# A nanobody on a mixed-charge β-sheet face of a LytR/AlgR-family regulator

Target, an *Aliarcobacter* LytR/AlgR-family response regulator (possibly one domain of it): MNLKKILQRISIYKEEKNISKKILGKVSDKIYLVETDEIFYIKADLDEIIIRTKDNFVYAKKKIGDIEEILKDKNFFRVHRSYIVNVDKIKSIKSIEQSKLEIFFNGIDEFIVSSKDGAKDFREYLDKKSI
Starting nanobody (VHH): QVQLVESGGGLVQTGDSLRLSCAASGRTSSILRMGWFRQAPGKERELVAAINAGGGSTYYADFAKGRFTISRDNAKNMLYLRMSSLKPEDTAVYYCAAFAADRALYGDNEFNYWGQGTQVTVSS

Predicted complex (target, then binder):
């Protein structure tokens, strides 16, 4: 492979890293395209998910495990079998009894309570991402 | 806050049908999953059926499958339970329940608002 082809592949690779993902969902009878950086958290709701944005609860016909896989290269983390959080939207984290975490977001009022196992895994994740 | 008020309970005979209703009021835009529970005297409260926020997915307890239908009307903030082929063992207080995304989002035990209940009595 010559040098020009190598440089072209590096440039294409950098552009693909910046591609914004969109998730199709609904609010009432309206269709929304949700950018991943609009997402605060994702909640399982039977066979569907709920995507929390600043102003909306957007419903999508996807399983939480499938959306977790779609978001694996973004700064999202599954803190409970029913919740994925956007780490970039977290304001603060509070340790509580039973080794769980309360996770607060900048811009919405509700907070998520992790599972015990989710809290353990999330602490390890945050330690690896520090600095 | 969210308030839930059930109606439609009463005395019926074995084999009858009955439709329960639940009116939601208050911060209804934050209501997500809804469900029906029941509690017979001396027994633990048990889930009957649940429906997700959009109404596209449902869950039924084994005793309810094929006989009960949960539905919701988000425009009217109503939850329904249509019960058919009623049996004496269906006698219980039936509770409307909702999960609303208000302050704390706890895991799988996610119903944080409850109605006062409506009595259903099925005579033999």
């Amino acid at each position: 492979m010559n040098l020009k082809k190598i440089l072209q592949r590096i440039s294409i690779y950098k552009e693909e890293k910046n591609i914004s993902k969109k998730i199709l969902g609904k609010v009432s009878d309206k269709i929304y395209l949700v950018e991943t950086d609009e997402i605060f958290y994702i909640k399982a709701d039977l066979d569907e998910i709920i995507i929390r944005t600043k102003d909306n609860f957007v419903y999508a016909k996807k399983k939480i495990g499938d959306i977790e896989e779609i978001l694996k290269d973004k700064n999202f983390f599954r803190v409970h079998r029913s919740y994925i959080v956007n780490v970039d939207k977290i304001k603060s984290i509070k340790s509580i009894e039973q080794s769980k975490l309360e996770i607060f977001f900048n811009g919405i009022d509700e907070f998520i309570v992790s599972s015990k196992d989710g809290a353990k895994d999330f602490r390890e994740y945050l330690d690896k991402k520090s600095i | 806050q969210v308030q839930l008020v059930e109606s439609g309970g009463g005395l019926v005979q074995t084999g009858d049908s009955l439709r329960l209703s639940c009116a939601a009021s208050g911060r209804t835009s934050s209501i997500l999953r809804m469900g029906w529970f029941r509690q017979a005297p001396g027994k633990e409260r048990e889930l009957v059926a649940a429906i997700n926020a959009g109404g596209g997915s449902t869950y039924y307890a084994d005793f309810a499958k094929g006989r009960f239908t949960i539905s919701r009307d988000n425009a009217k903030n109503m939850l329904y339970l249509r019960m058919s082929s009623l049996k004496p063992e269906d006698t219980a207080v039936y509770y409307c329940a909702a999960f609303a995304a208000d302050r704390a989002l706890y895991g799988d035990n996610e119903f944080n608002y409850w109605g006062q209940g409506t009595q259903v009595t099925v005579s033999s």

Residues are numbered sequentially along each chain as shown, so the nanobody numbers may differ from antibody schemes. The structures are computed models, and the binding outcomes are computer estimates drawn from predicted interfaces; nothing here has been measured.

The site is a patch of β-strands with loops at its edges. It mixes greasy and aromatic residues (the target's Tyr41, Leu46, Ile50, Phe57, Tyr59, Tyr83, Phe111, Ile112) with charged ones (Lys43, Asp45, Glu48, Lys61, Arg81, Glu110). In the starting model, CDR3 runs along the target's 110–113 strand and pairs with it through backbone hydrogen bonds. CDR1 and CDR2 cover the region from Lys43 to Tyr59.

## The CDR3 strand and the CDR2 rim

The first mutant has isoleucine in place of Leu105, in the middle of CDR3. Leu105 packs on the target's Tyr41, Tyr83, Glu110 and Ile112, and its backbone pairs with Phe111 and Val113. The mutant is expected to be a stronger binder and becomes the incumbent. Ile105 keeps every one of those contacts, so the contact list doesn't explain the gain. One possibility is that a β-branched side chain suits an extended strand better.

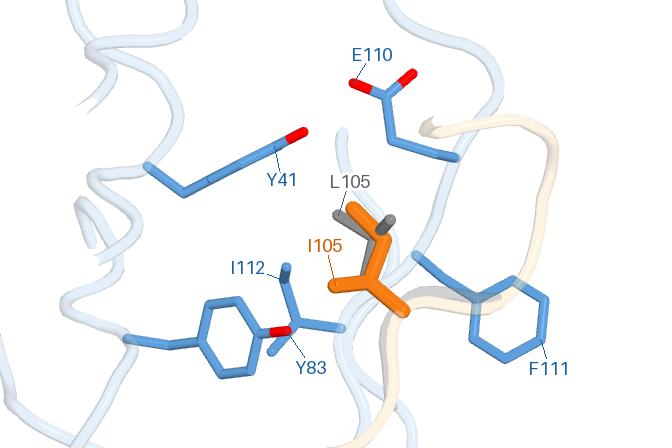
Isoleucine in place of the nanobody's Leu105, with the target's Tyr41, Tyr83, Glu110, Phe111 and Ile112; the old side chain is gray, the new one orange and the target blue. Dashes in these pictures mark polar contacts in a single prediction; only those that persist from model to model count as bonds in the text.

Next comes isoleucine in place of Thr58, at the edge of CDR2, where the threonine only grazes the target's Leu46. Predicted binding is reduced, and the incumbent stays. Ile58 makes no better contact with Leu46, while nearby Asn52 loses its packing on Asp45 and Leu46, and Ala53 loses a backbone hydrogen bond to Asp45. The added greasy bulk probably costs more than it returns.

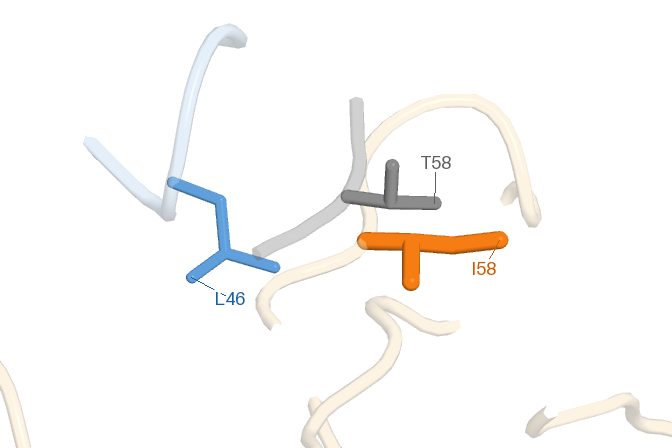
Isoleucine in place of Thr58, beside the target's Leu46.

The next mutant carries two mutations: serine in place of Ala53 in CDR2, and alanine in place of Gly107 in CDR3. Ala53 packs on the target's Ile50 and Tyr59 and has a backbone hydrogen bond to Asp45; Gly107 has only slight contact with His80, Ser82 and Tyr83. Predicted affinity rises sharply, and this is the new incumbent. Ser53 now hydrogen-bonds to Tyr59 through its side chain. Ala107 packs on His80 and Tyr83, and its backbone bonds to His80 and Val113. The small methyl group may help fill space that glycine leaves empty, but the two mutations aren't separated.

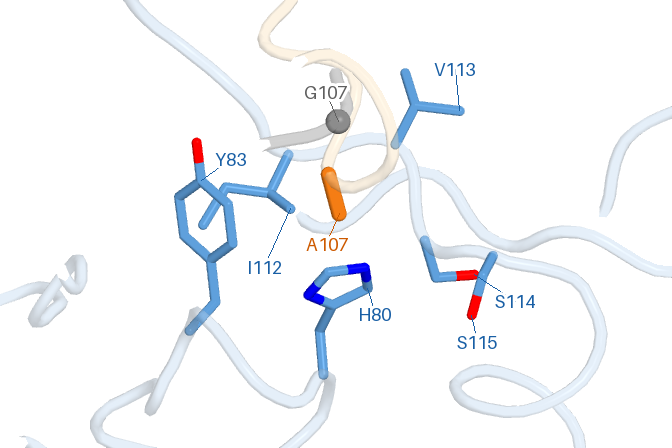
Alanine in place of Gly107, near the target's His80, Tyr83, Ile112, Val113, Ser114 and Ser115.

Another pair follows: phenylalanine in place of Ser53, and leucine back in place of Ile105. In the incumbent, Ser53 bonds to Tyr59, and Ile105 packs on Tyr83, Glu110 and Ile112 while pairing with the strand. This mutant is expected to be a weaker binder, so the incumbent holds. Phe53 hardly meets Tyr59. Leu105 keeps the strand pairing and regains Tyr41 but loses Tyr83. Elsewhere, the nanobody's own Glu110 loses salt bridges to the target's Lys43 and Arg81, a plausible electrostatic cost that can't be assigned to either mutation.

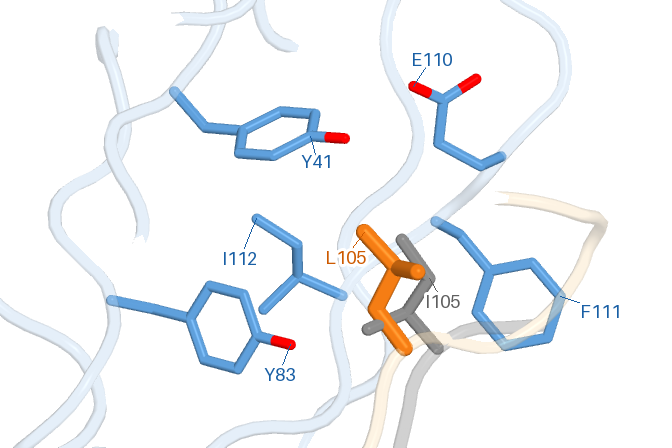
Leucine in place of Ile105, with the target's Tyr41, Tyr83, Glu110, Phe111 and Ile112.

## Around Lys61 and Phe57

Here glutamate replaces Gly56 in CDR2, and valine replaces Ala101 in CDR3. Gly56 has no steady contact with the target, and Ala101 packs on Phe57. The result is a predicted gain, and the double mutant becomes the incumbent. Glu56 forms a salt bridge with the target's Lys61, although it also sits near the like-charged Glu48. Val101 packs on both Phe57 and the target's Glu110. Opposite charge at one position and a little more greasy surface at the other are both reasonable explanations, and the pair doesn't say which matters more.

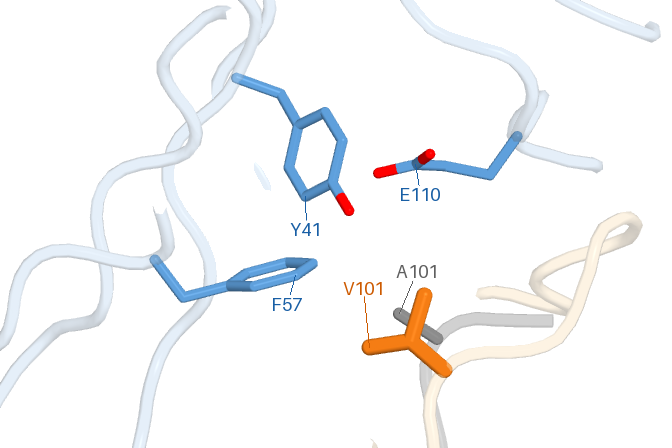
Valine in place of Ala101, near the target's Tyr41, Phe57 and Glu110.

## CDR1 and the ends of the CDR3 strand

Proline in place of Leu32 in CDR1 is combined with valine in place of Tyr106 in CDR3. Leu32 packs on the target's Lys43 and Ile50, and Tyr106 packs on Val113. The modelled interaction gets much weaker, and the incumbent remains. The whole pose shifts. Pro32 finds Ile50, Phe57 and Tyr59, but Val106 touches nothing steadily and Asn52 loses its packing on Asp45 and Leu46. Losing the large aromatic ring at 106 may contribute, though proline's rigidity could matter just as much.

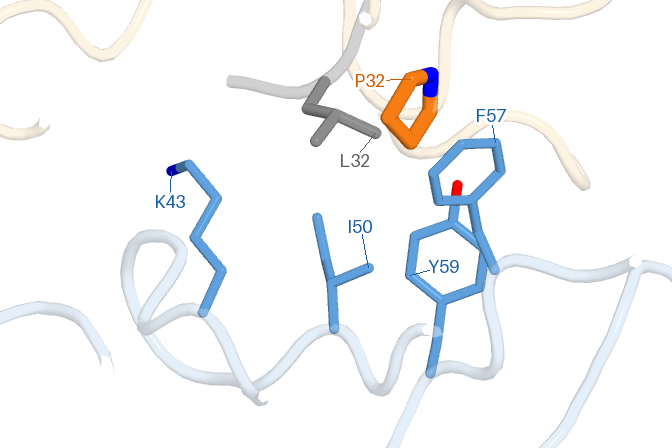
Proline in place of Leu32, with the target's Lys43, Ile50, Phe57 and Tyr59.

Now leucine replaces Ile51 in CDR2, and lysine replaces Arg103 in CDR3. Ile51 barely reaches Leu46, while Arg103 packs on the target's Phe111 and pairs with its backbone. Predicted binding is essentially unchanged, so the incumbent stays. Lys103 keeps the backbone pairing but not the packing, and Leu51 is as peripheral as before. Both swaps preserve the character of the side chain, which fits the flat result.

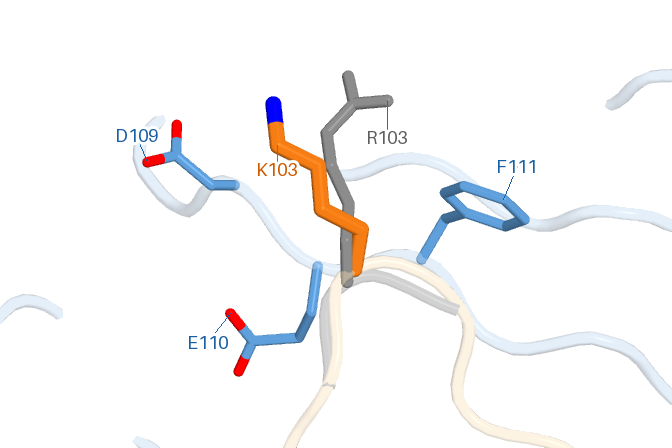
Lysine in place of Arg103, beside the target's Asp109, Glu110 and Phe111.

Glutamine in place of Ala104 and proline in place of Ala107 are tried together. Ala104 packs on Phe111; Ala107 packs on His80 and Tyr83 and has backbone hydrogen bonds to His80 and Val113. Again there is no real change in predicted affinity, and the incumbent is kept. Gln104 still packs on Phe111. Pro107 loses both backbone bonds, as expected of a residue with no backbone N–H, but adds Ile112 to its packing, which may offset the loss.

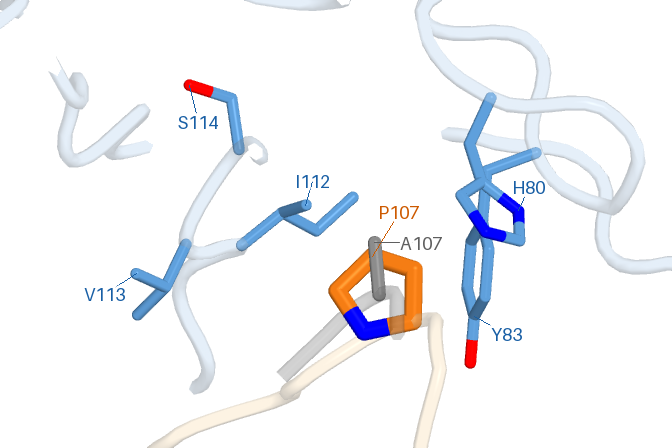
Proline in place of Ala107, near the target's His80, Tyr83, Ile112, Val113 and Ser114.

## CDR2 over the Asp45–Glu48 stretch

Tyrosine in place of Asn52 is a single mutation at the center of CDR2. Asn52 packs on the target's Asp45 and Leu46 and hydrogen-bonds to Glu48. The mutant is predicted to bind less well, and the incumbent stands. On paper Tyr52 makes more contacts, with hydrogen bonds to Asp45 and Asp47 and packing that reaches Glu48. But Ser53 loses its hydrogen bonds to Asp45 and its packing on Tyr59, so the larger ring probably crowds out its neighbor.

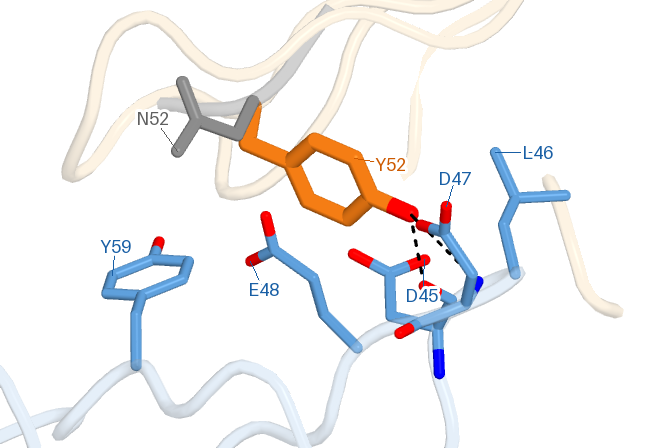
Tyrosine in place of Asn52, with the old binder laid onto the new pose and the target's Asp45, Leu46, Asp47, Glu48 and Tyr59.

The same tyrosine in place of Asn52 is then joined by leucine in place of Ile105. The old contacts are those already described for the incumbent. The predicted loss is large, and the incumbent is unchanged. Tyr52 now only packs on Asp45 and Leu46, and Ser53 again loses Asp45. Leu105 keeps its packing and strand pairing. Since the tyrosine alone costs less, leucine seems to add to the harm in this setting, though its contacts don't show why.

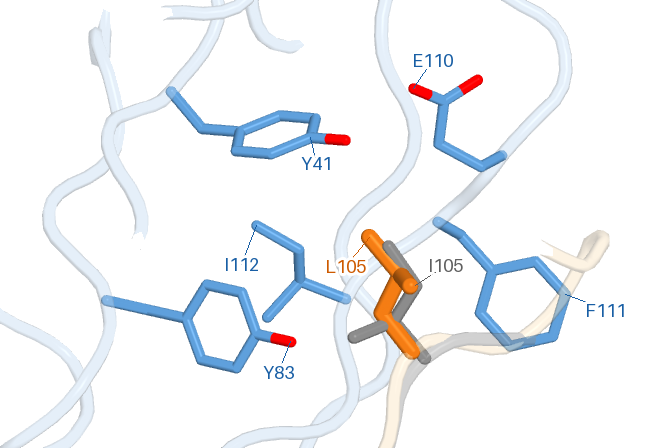
Leucine in place of Ile105, with the target's Tyr41, Tyr83, Glu110, Phe111 and Ile112.

## Arg33 and its neighbors

Phenylalanine replaces Arg33 in CDR1, and glutamate replaces Asp102 in CDR3. Arg33 sits near the like-charged Lys43 but hydrogen-bonds through its side chain to the backbone of the target's Ala44; Asp102 merely grazes Glu110. Predicted affinity falls steeply, and the incumbent remains. The model no longer places the binder with confidence, so there are no new contacts to interpret. Phenylalanine can't replace arginine's charge or hydrogen bonding, a likely factor.

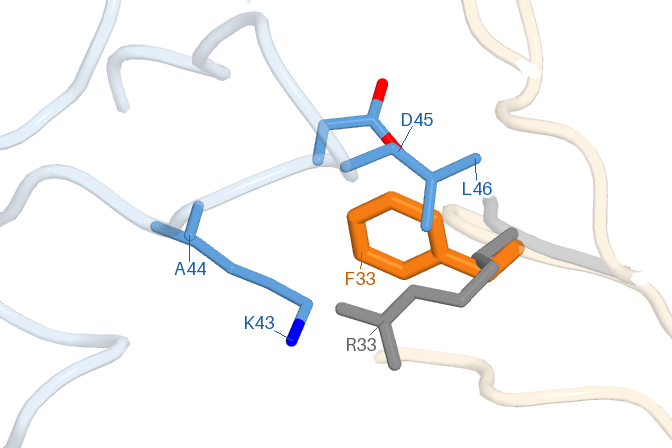
Phenylalanine in place of Arg33, laid onto the earlier design's pose, with the target's Lys43, Ala44, Asp45 and Leu46.

Valine in place of Ala50 in CDR2 comes with glutamine in place of Asp108 in CDR3. Ala50 packs on Leu46, and Asp108 hydrogen-bonds to His80 and packs on Ser115. This mutant is expected to be a much weaker binder, and the incumbent stays. Val50 has no steady contact, and Gln108 ends up against Ala44 instead. Removing the negative charge at 108 may hurt, but the valine can't be excluded as the cause.

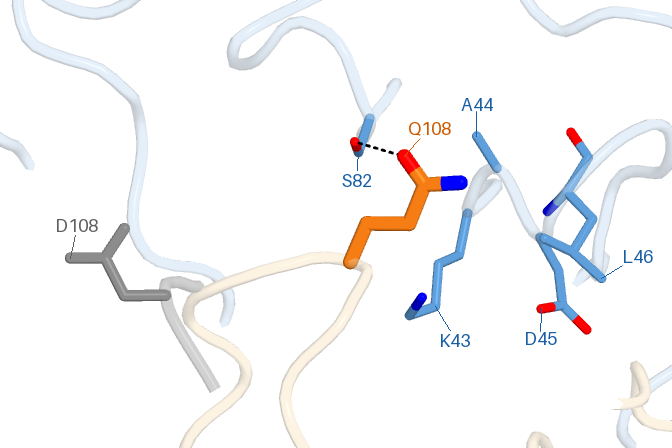
Glutamine in place of Asp108, with the old binder laid onto the new pose and the target's Lys43, Ala44, Asp45, Leu46 and Ser82.

Tyrosine in place of Ser53 is tested alone. Ser53 hydrogen-bonds to Asp45 through both backbone and side chain, and packs on Tyr59. Predicted binding holds about level, which leaves the incumbent in place. Tyr53 keeps only the Tyr59 packing, while Arg33 picks up a salt bridge with Asp45 that may compensate.

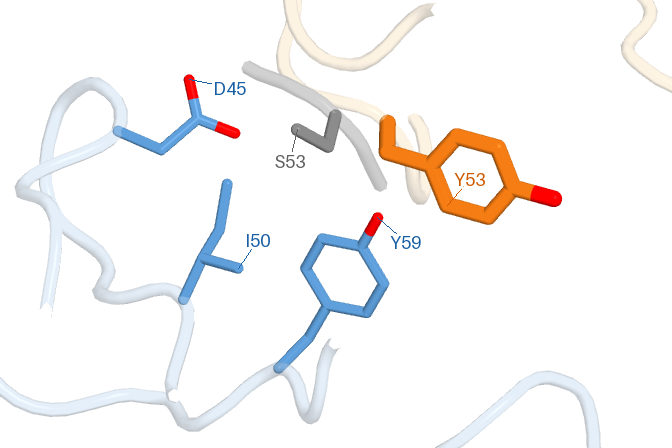
Tyrosine in place of Ser53, near the target's Asp45, Ile50 and Tyr59.

Next, tyrosine replaces Arg33 and tryptophan replaces Tyr59 of the nanobody. Arg33 has the Ala44 bond described above, and the nanobody's Tyr59 barely meets Leu46. The modelled interaction weakens drastically, and the incumbent is retained. The binder moves to another surface: Tyr33 packs on the target's Leu7, Ile12 and Tyr13, and Trp59 on Ile10. Losing arginine's charge could loosen the original placement, but two mutations are involved.

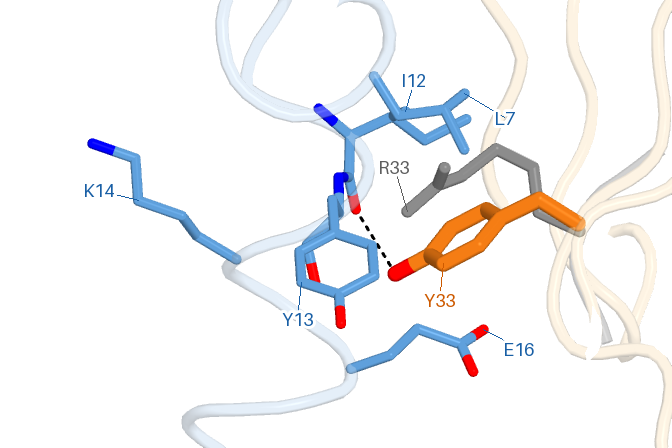
Tyrosine in place of Arg33, with the old binder laid onto the new pose and the target's Leu7, Ile12, Tyr13, Lys14 and Glu16.

Tyrosine in place of Arg33 also appears by itself, with the same starting contacts. It too brings a large predicted loss, and the incumbent stays. No trustworthy placement emerges. This isolates the position: a polar aromatic ring is no substitute for the positively charged arginine here.

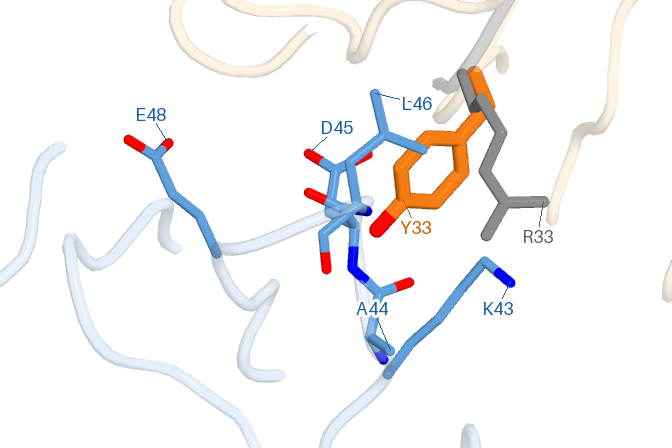
Tyrosine in place of Arg33, laid onto the earlier design's pose, with the target's Lys43, Ala44, Asp45, Leu46 and Glu48.

## Flanking contacts: Leu46, Lys43 and Lys61

Asparagine replaces Ala50, and tryptophan replaces Phe99 in CDR3. Ala50 packs on Leu46, and Phe99 packs on Lys43. The pair is predicted to be a weaker binder, so the incumbent is kept. Both new residues hold the old contacts, and Arg33 even gains a salt bridge with Asp45, but Asn52 loses its packing on Asp45 and Leu46. Extra size at 50 and 99 may disturb the fit, although the contacts don't settle it.

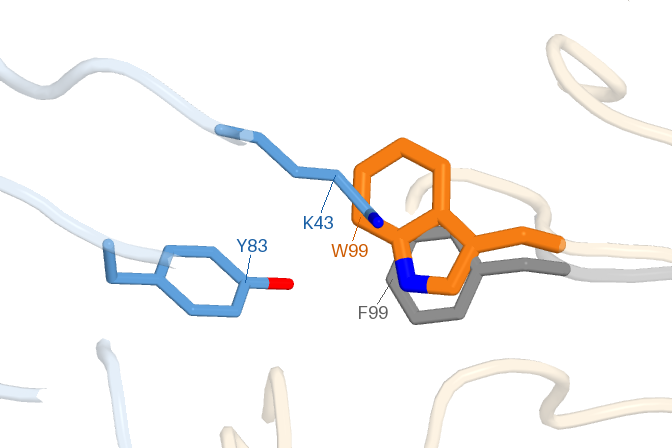
Tryptophan in place of Phe99, with the target's Lys43 and Tyr83.

Aspartate in place of Glu56 keeps the negative charge on a shorter side chain. Glu56 holds the salt bridge with Lys61, close to Glu48. Predicted affinity drops, and the incumbent is not replaced. Asp56 has no steady contact, and the Lys61 salt bridge is gone, so reach appears to matter as well as charge.

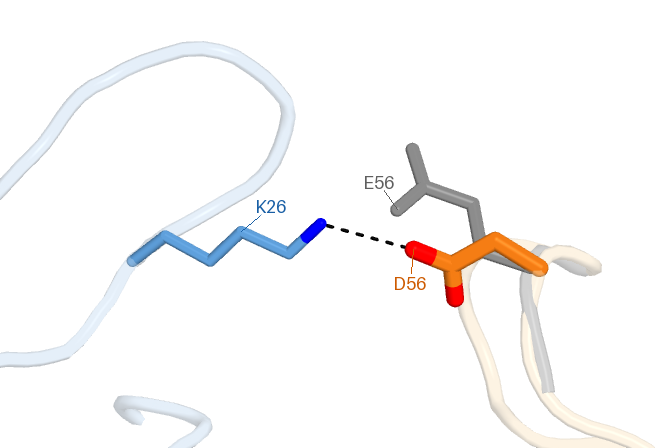
Aspartate in place of Glu56, with the old binder laid onto the new pose and the target's Lys26.

The overall best is therefore the incumbent with Ser53, Glu56, Val101, Ile105 and Ala107, predicted to bind far more strongly than the starting nanobody.

Best design: QVQLVESGGGLVQTGDSLRLSCAASGRTSSILRMGWFRQAPGKERELVAAINSGGESTYYADFAKGRFTISRDNAKNMLYLRMSSLKPEDTAVYYCAAFAVDRAIYADNEFNYWGQGTQVTVSS

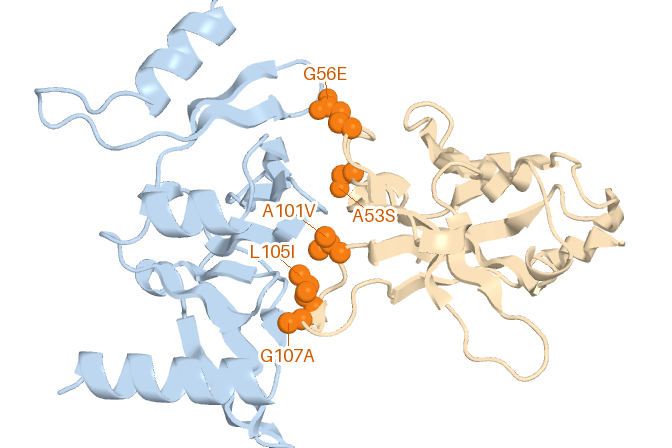
The whole final complex, with the target pale blue, the binder pale orange and the side chains that differ from the start shown as orange spheres.

## What this target wants from a binder

The predictions favor a CDR3 strand paired with the target's Phe111 and Val113. Position 105 wants a greasy side chain, with isoleucine favored over leucine. At 107, small alanine does well, and proline is tolerated alongside Gln104. Val101 suits Phe57, and Asp108 is best left acidic, though both lessons come from paired mutations.

In CDR1, keep Arg33: every aromatic replacement comes with a large predicted loss. In CDR2, Asn52 is preferred to tyrosine, and Glu56 to the shorter aspartate, because it can reach Lys61. Position 53 is more forgiving, with serine and tyrosine about equal. Avoid greasy bulk at 58, and be wary of enlarging Ala50, where both attempts fared worse in company with other mutations. More contacts at one residue don't guarantee a better prediction if its neighbors lose theirs.